# Shaping a Minibinder for a Condensation Domain-Containing Protein

The target was a condensation domain-containing protein from Nocardiaceae: MQWGGTTMFDDAIPVSSSQADIWLAQQFMPAVPFSIAYFVDIVGAVDVDALVACGSRAHREFSSSTMRVFEVDGTPMQRFVAAETEAVEILDCRGHDRPEERARQWMNDDCRTPLSIYGQLVRLRVLRVEDDRVFWYTRAHHIALDGYASMKVLECFYLLRNFIPDRRTFAVRRSGLVAGSPTE

The starting minibinder was: RIKVFFFDDNDYDEAFEDAAEEIEEDLSDDDAEKLKKVFERVLKLLYKDFEFAVDLPKAAADDDDDD

A model of the two together, with the target as the first chain:
Amino acid sequence: MQWGGTTMFDDAIPVSSSQADIWLAQQFMPAVPFSIAYFVDIVGAVDVDALVACGSRAHREFSSSTMRVFEVDGTPMQRFVAAETEAVEILDCRGHDRPEERARQWMNDDCRTPLSIYGQLVRLRVLRVEDDRVFWYTRAHHIALDGYASMKVLECFYLLRNFIPDRRTFAVRRSGLVAGSPTE
Amino acid sequence: RIKVFFFDDNDYDEAFEDAAEEIEEDLSDDDAEKLKKVFERVLKLLYKDFEFAVDLPKAAADDDDDD
Repeated sequence: MQWGGTTMFDDAIPVSSSQADIWLAQQFMPAVPFSIAYFVDIVGAVDVDALVACGSRAHREFSSSTMRVFEVDGTPMQRFVAAETEAVEILDCRGHDRPEERARQWMNDDCRTPLSIYGQLVRLRVLRVEDDRVFWYTRAHHIALDGYASMKVLECFYLLRNFIPDRRTFAVRRSGLVAGSPTE
Repeated sequence: RIKVFFFDDNDYDEAFEDAAEEIEEDLSDDDAEKLKKVFERVLKLLYKDFEFAVDLPKAAADDDDDD
């Protein structure tokens, strides 16, 4: 049966023109990560399970963690898979002589290592650096998430983390966010 | 307390220059020129996205008077 090979077109759509540009550049530059990466330094009592749930939910709301890229006859396509998100690993650095430095080195190494464009396009990690301090690490391939969308995911993550579950008592708060270089 | 730190992406320039040199060796002048335009668009997008992301302190989404 000529049609019996696949029905993947049910939920597959073409990539956008900017996604196609990124895909083509990646083919010529396989060692380049093409990723936006950041971490959130959170000081205070932290419920890590709740943190993971908030961050994972924010990325699902923007479809970044569920996006998969593939080829049909040499043409890049995208689809969204609901059940195949990568688990968020927790990296406990508190046993090291300099836990913050070890965590920053791990993140620097990770964000410079390319992801497969045909695999999972988002990587989320919690790095524990002190009993009351964690880093929430996020990297996303630019084909899945641009800088504006990354900011919106971060805002969603922040709002969800700070709120009481009953939305009628819910207050929306801005944070004092500070941008910095990962080499600092 | 919450602080956000973005990783620097300013080292893309060398990779794009090397890729551009390779395509000049392998492709016709017309095809190489078209692909260099793709590379220029991607590089511009990468730097624009980084600049956009690091300007998060703008109070665009919240107003204390709206609660």

Every structure and outcome here came from computation, and no affinity was measured.

## The loop after the strand

Our first variant, D8->H, left predicted binding unchanged. In the loop following the binder's strand, D8 had no consistent partner. The histidine lay against target L177 and V178 and made a backbone hydrogen bond with V178, while the pose shifted. Those new contacts brought no clear benefit, so the starting design remained the parent, the best design so far and the basis for the next swap.

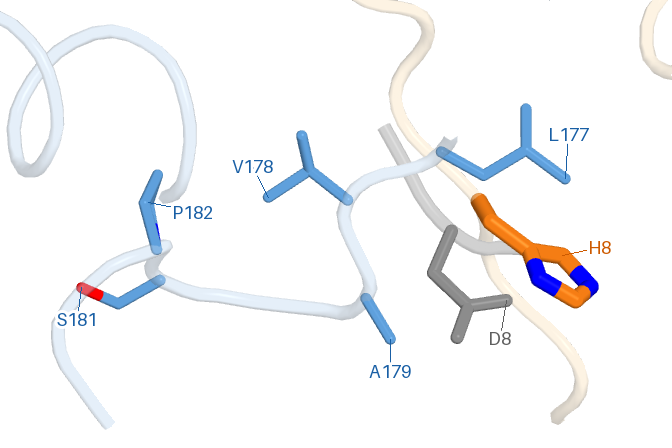
D8->H near target L177 and V178, with the old side chain in gray, the new one in orange and target residues in blue. Throughout, dashed lines are the polar contacts of just the one model drawn; the discussion ignores those that don't recur across predictions.

## The second helix and the tail beyond it

With D49->H, in the binder's second helix, predicted binding was improved. The aspartate had hydrogen-bonded to target H142 and rested against H142, D146 and G147. Histidine kept the bond and packed against target H142, L145 and M151. Plausibly it helped to remove a negative charge beside D146 while offering a ring to hydrophobic neighbors. The pose also moved, and binder D9 gained a salt bridge to target R112, so the benefit may not have been purely local. This variant became the parent.

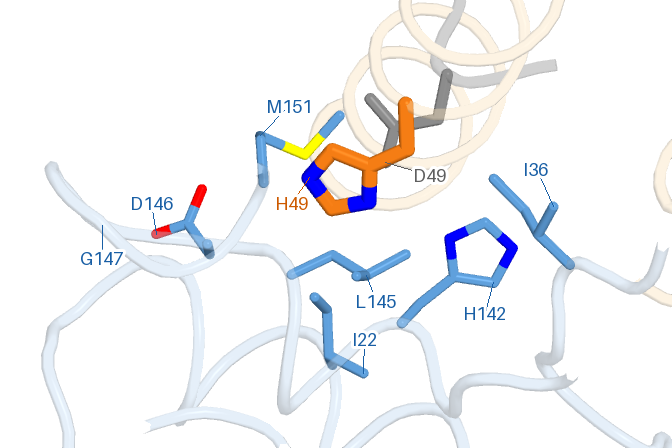
D49->H among target H142, L145, D146 and M151.

A61->N, just past that helix, made no real difference to predicted binding. Alanine and asparagine both only grazed target F170, so little seemed to depend on this side chain. The parent stayed.

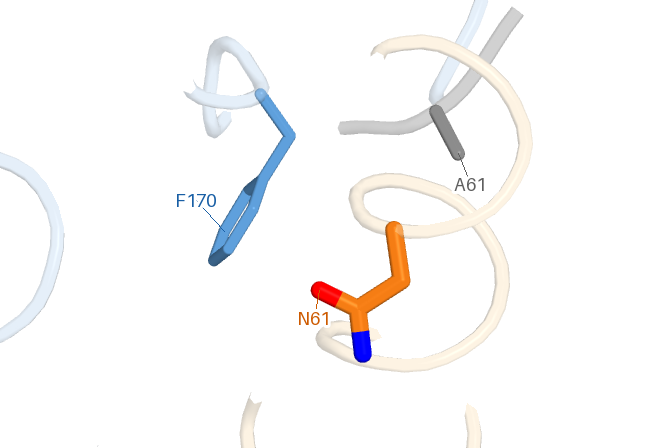
A61->N beside target F170, with the parent overlaid on the variant's pose.

H49->L was predicted to diminish binding sharply. Leucine lost the hydrogen bond to target H142 and the packing against L145 and M151, merely brushing I36, H142 and S150 in a shifted pose. Consider the three residues we saw here: aspartate and histidine could both bond to H142, and leucine could not. The site apparently needed a polar partner despite its greasy surroundings. H49 was retained.

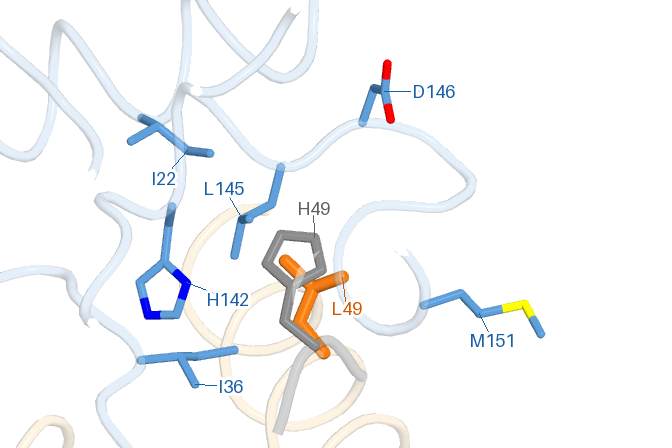
H49->L with target I36, H142, L145 and M151.

Next door, F50->Y left predicted binding about level. Phenylalanine had scarcely reached target I36, whereas tyrosine hydrogen-bonded to target R174. Elsewhere, the binder's strand gained contacts with target V172 and R173, but binder D9 lost its salt bridge. Gains and losses may have canceled, and the swap was dropped.

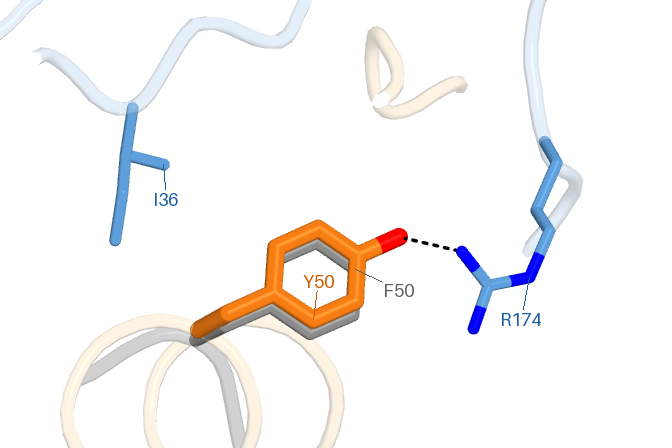
F50->Y near target I36 and R174.

## Hydrophobic side chains on the strand and second helix

Predicted binding was reduced by F7->Q, on the binder's strand. Phenylalanine had paired its backbone with target A37 and nestled among A37, Y38, F39, M107, N108, C111 and Y137. As the pose shifted, glutamine kept only the C111 contact and formed hydrogen bonds with target S35. Those bonds were probably poor compensation for an aromatic ring in a largely hydrophobic pocket. F7 stayed.

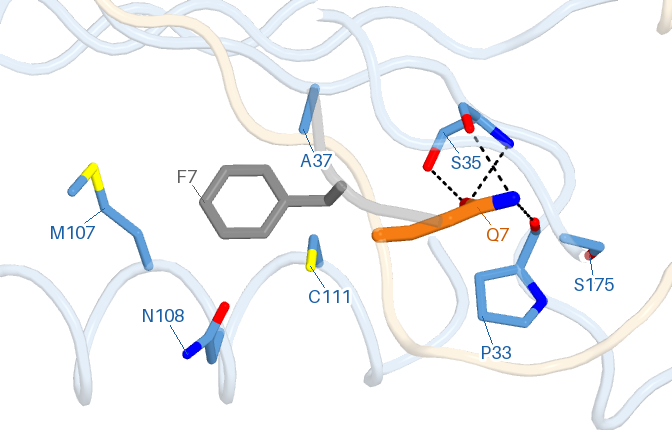
F7->Q amid target S35, A37, M107, N108 and C111.

For L35->Q, in the second helix, predicted binding was greatly reduced. Leucine had sat against target L24 and F28, but the variant could not be placed reliably, so we had no new contacts to read. A likely explanation was the cost of burying a polar amide against two nonpolar side chains. The parent kept L35.

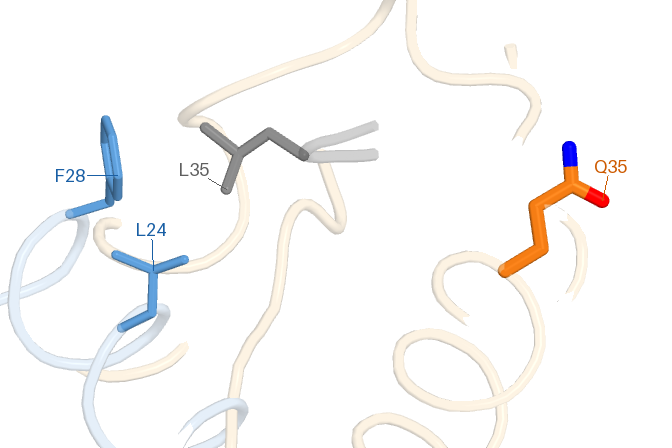
L35->Q beside target L24 and F28, with the variant overlaid on the parent's pose.

Farther along the helix, F52->N left predicted binding unchanged. Phenylalanine had leaned on target M151, and asparagine found no lasting contact. This hydrophobic contact therefore looked dispensable, though removing it earned the swap no place in the parent.

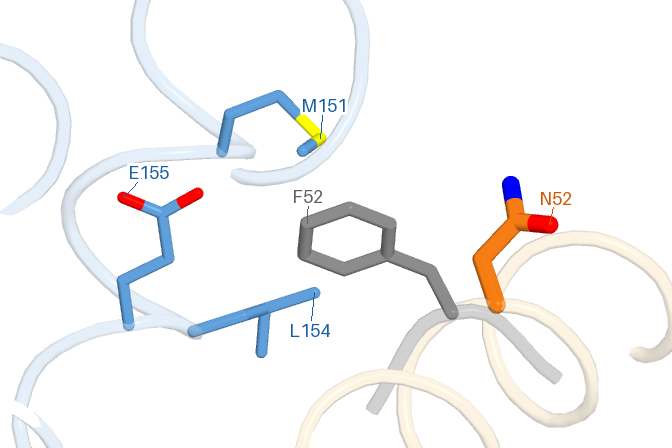
F52->N near target M151, L154 and E155.

Predicted binding also held steady with F52->Y. Tyrosine preserved the contact with target M151 and added a hydrogen bond to target E155, perhaps worth little where water could compete. Three different side chains had now fared alike, and F52 remained.

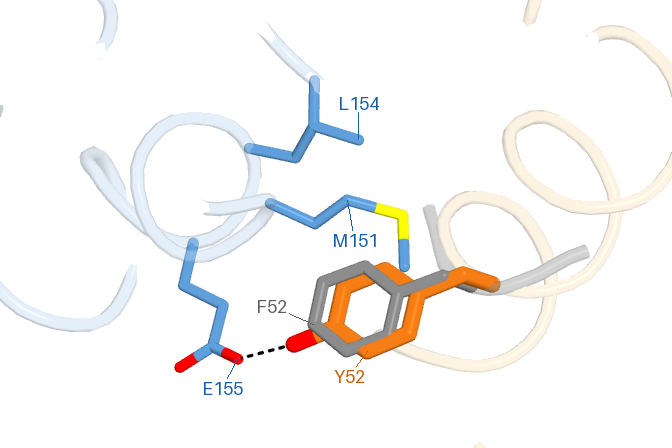
F52->Y alongside target M151, L154 and E155.

## The strand and first helix

V4->W, on the strand, was neutral for predicted binding. Valine had packed against target Y38 and V40, and tryptophan met the same pair in a shifted pose. The extra bulk was tolerated but found no new partner, and it was not carried forward.

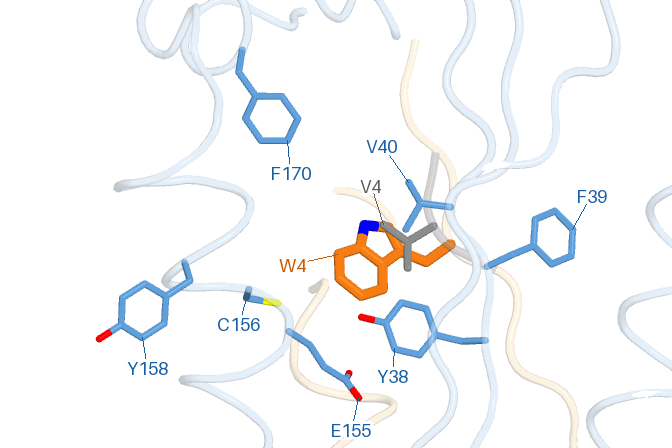
V4->W near target Y38, V40, Y158 and F170.

In the first helix, Y12->L left predicted binding essentially the same. Tyrosine had contacted target V32 and F34 and hydrogen-bonded to H142, while leucine only skimmed V32. The contacts did not explain why that loss cost so little. The parent kept Y12.

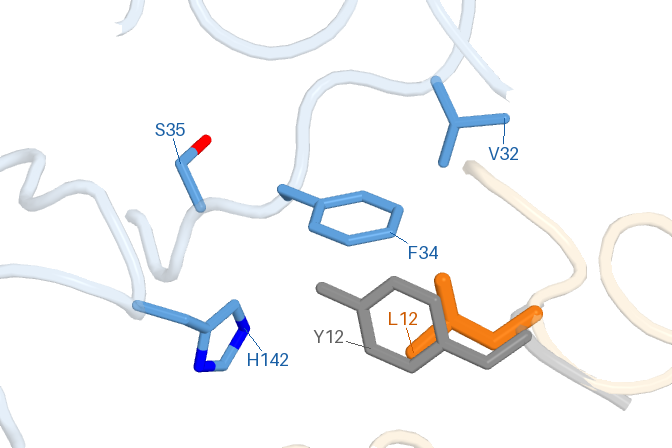
Y12->L with target V32, F34 and H142.

At the tip of the strand, predicted binding was unchanged by R1->Y. Both residues packed against target V43 and shared a backbone hydrogen bond with it. Tyrosine removed a positive charge near target R133, but any relief may have been offset by losses elsewhere, including the salt bridge from binder D9. The swap was set aside.

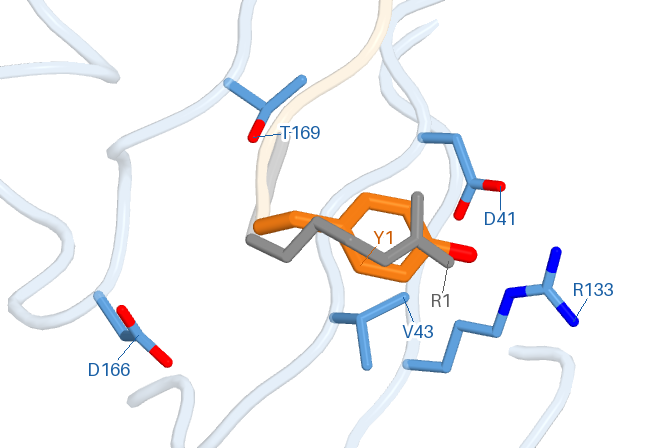
R1->Y near target D41, V43 and R133.

R1->H likewise neither boosted nor diminished predicted binding. Histidine gave up the packing against target V43 but held the backbone bond. All three residues made that bond, which may explain why the side chain mattered so little. R1 stayed.

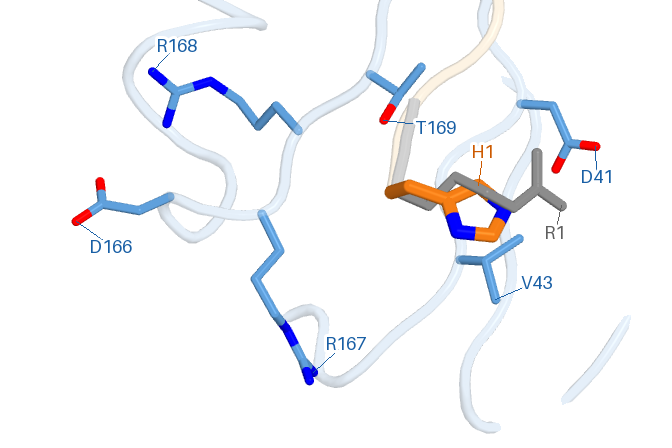
R1->H near target D41, V43, D166 and T169.

## The loops and first helix

N10->I, in the loop before the first helix, produced no clear change in predicted binding. Asparagine had touched target P33 and hydrogen-bonded to the backbone of target S35. Isoleucine kept only the P33 contact, suggesting that the bond was expendable. The parent stood.

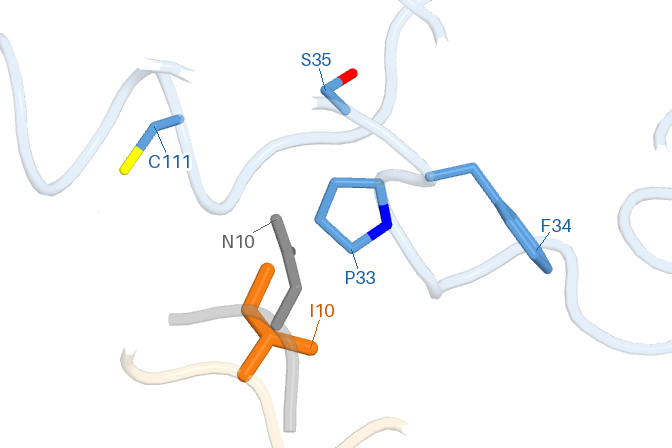
N10->I beside target P33, F34 and S35.

With A15->I, in the first helix, predicted binding remained level. Alanine had hardly reached target M29 and V32, and the larger isoleucine settled against V32. However, binder N10 and Y12 each lost a hydrogen bond, with Y12 gaining another, so this may have been an even trade. It was not adopted.

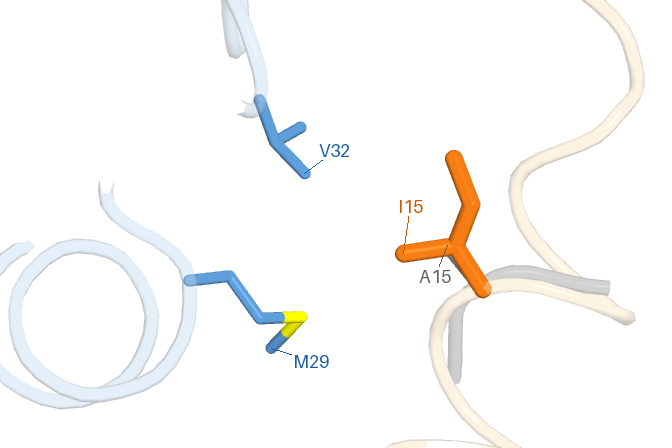
A15->I next to target M29 and V32.

N10->Y was predicted to boost binding. Tyrosine gave up the hydrogen bond to target S35 but covered both V32 and P33. Since isoleucine had reached only P33, the ring's broader surface probably mattered more than hydrophobicity alone. Neighbors may have helped too: binder F6 gained packing against target V172, and binder D8 and Y12 bonded to the backbones of target S175 and F34, respectively, although Y12 lost its bond to target H142. This variant became the parent.

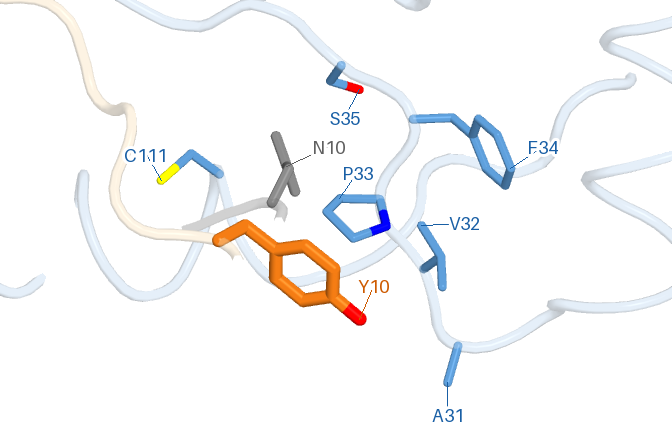
N10->Y among target V32, P33, F34 and S35.

D67->Q, at the end of the binder's tail, left predicted binding unchanged. Neither residue held a stable contact, so the charge presumably had little to act on. The swap was not kept.

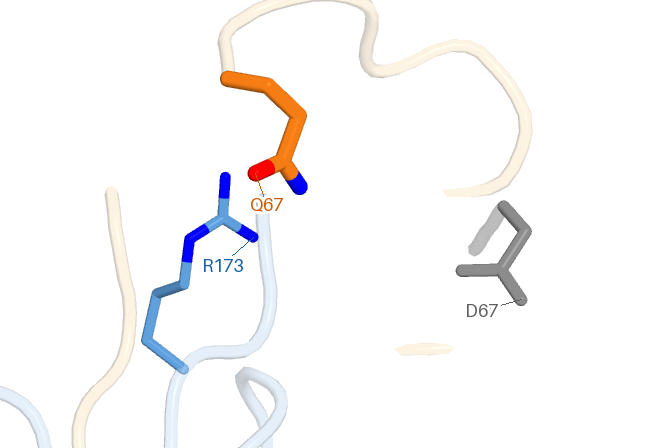
D67->Q with target R173, the parent overlaid on the variant's pose.

## The whole interface

The best design overall carried D49->H/N10->Y. Its predicted binding was greatly improved over the start, and its interface was modeled with confidence.

Its sequence was: RIKVFFFDDYDYDEAFEDAAEEIEEDLSDDDAEKLKKVFERVLKLLYKHFEFAVDLPKAAADDDDDD

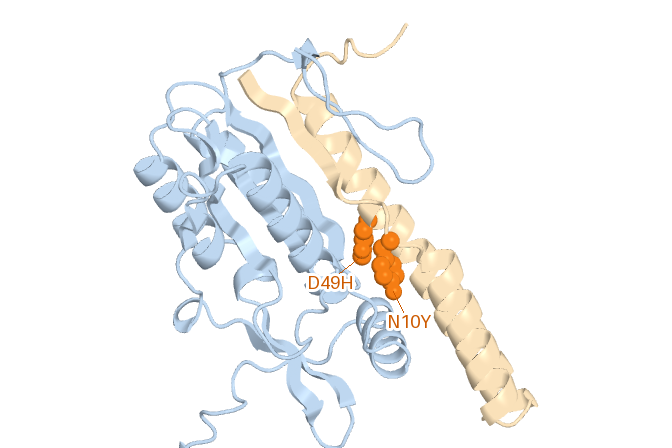
The final complex, with the target in pale blue, the binder in pale orange and the side chains changed by D49->H/N10->Y as orange spheres.

So what did this target want? The predictions favored a binder strand whose backbone paired with target A37, F39, D41 and V43, with aromatic F7 filling the pocket near target M107 and Y137. They favored a hydrophobic helical face, notably binder L35 against target L24 and F28. At binder position 49 they preferred histidine, which could both pack and hydrogen-bond with target H142, and at position 10 they preferred tyrosine, spanning target V32 and P33.

The swaps to avoid were polar glutamine at binder position 7 or 35, and leucine, with no side-chain hydrogen bond to offer, at 49. Binder positions 1, 4, 8, 12, 15, 50, 52, 61 and 67 tolerated what was tried without rewarding it, and an extra hydrogen bond or a bigger side chain there was not enough to improve predicted binding.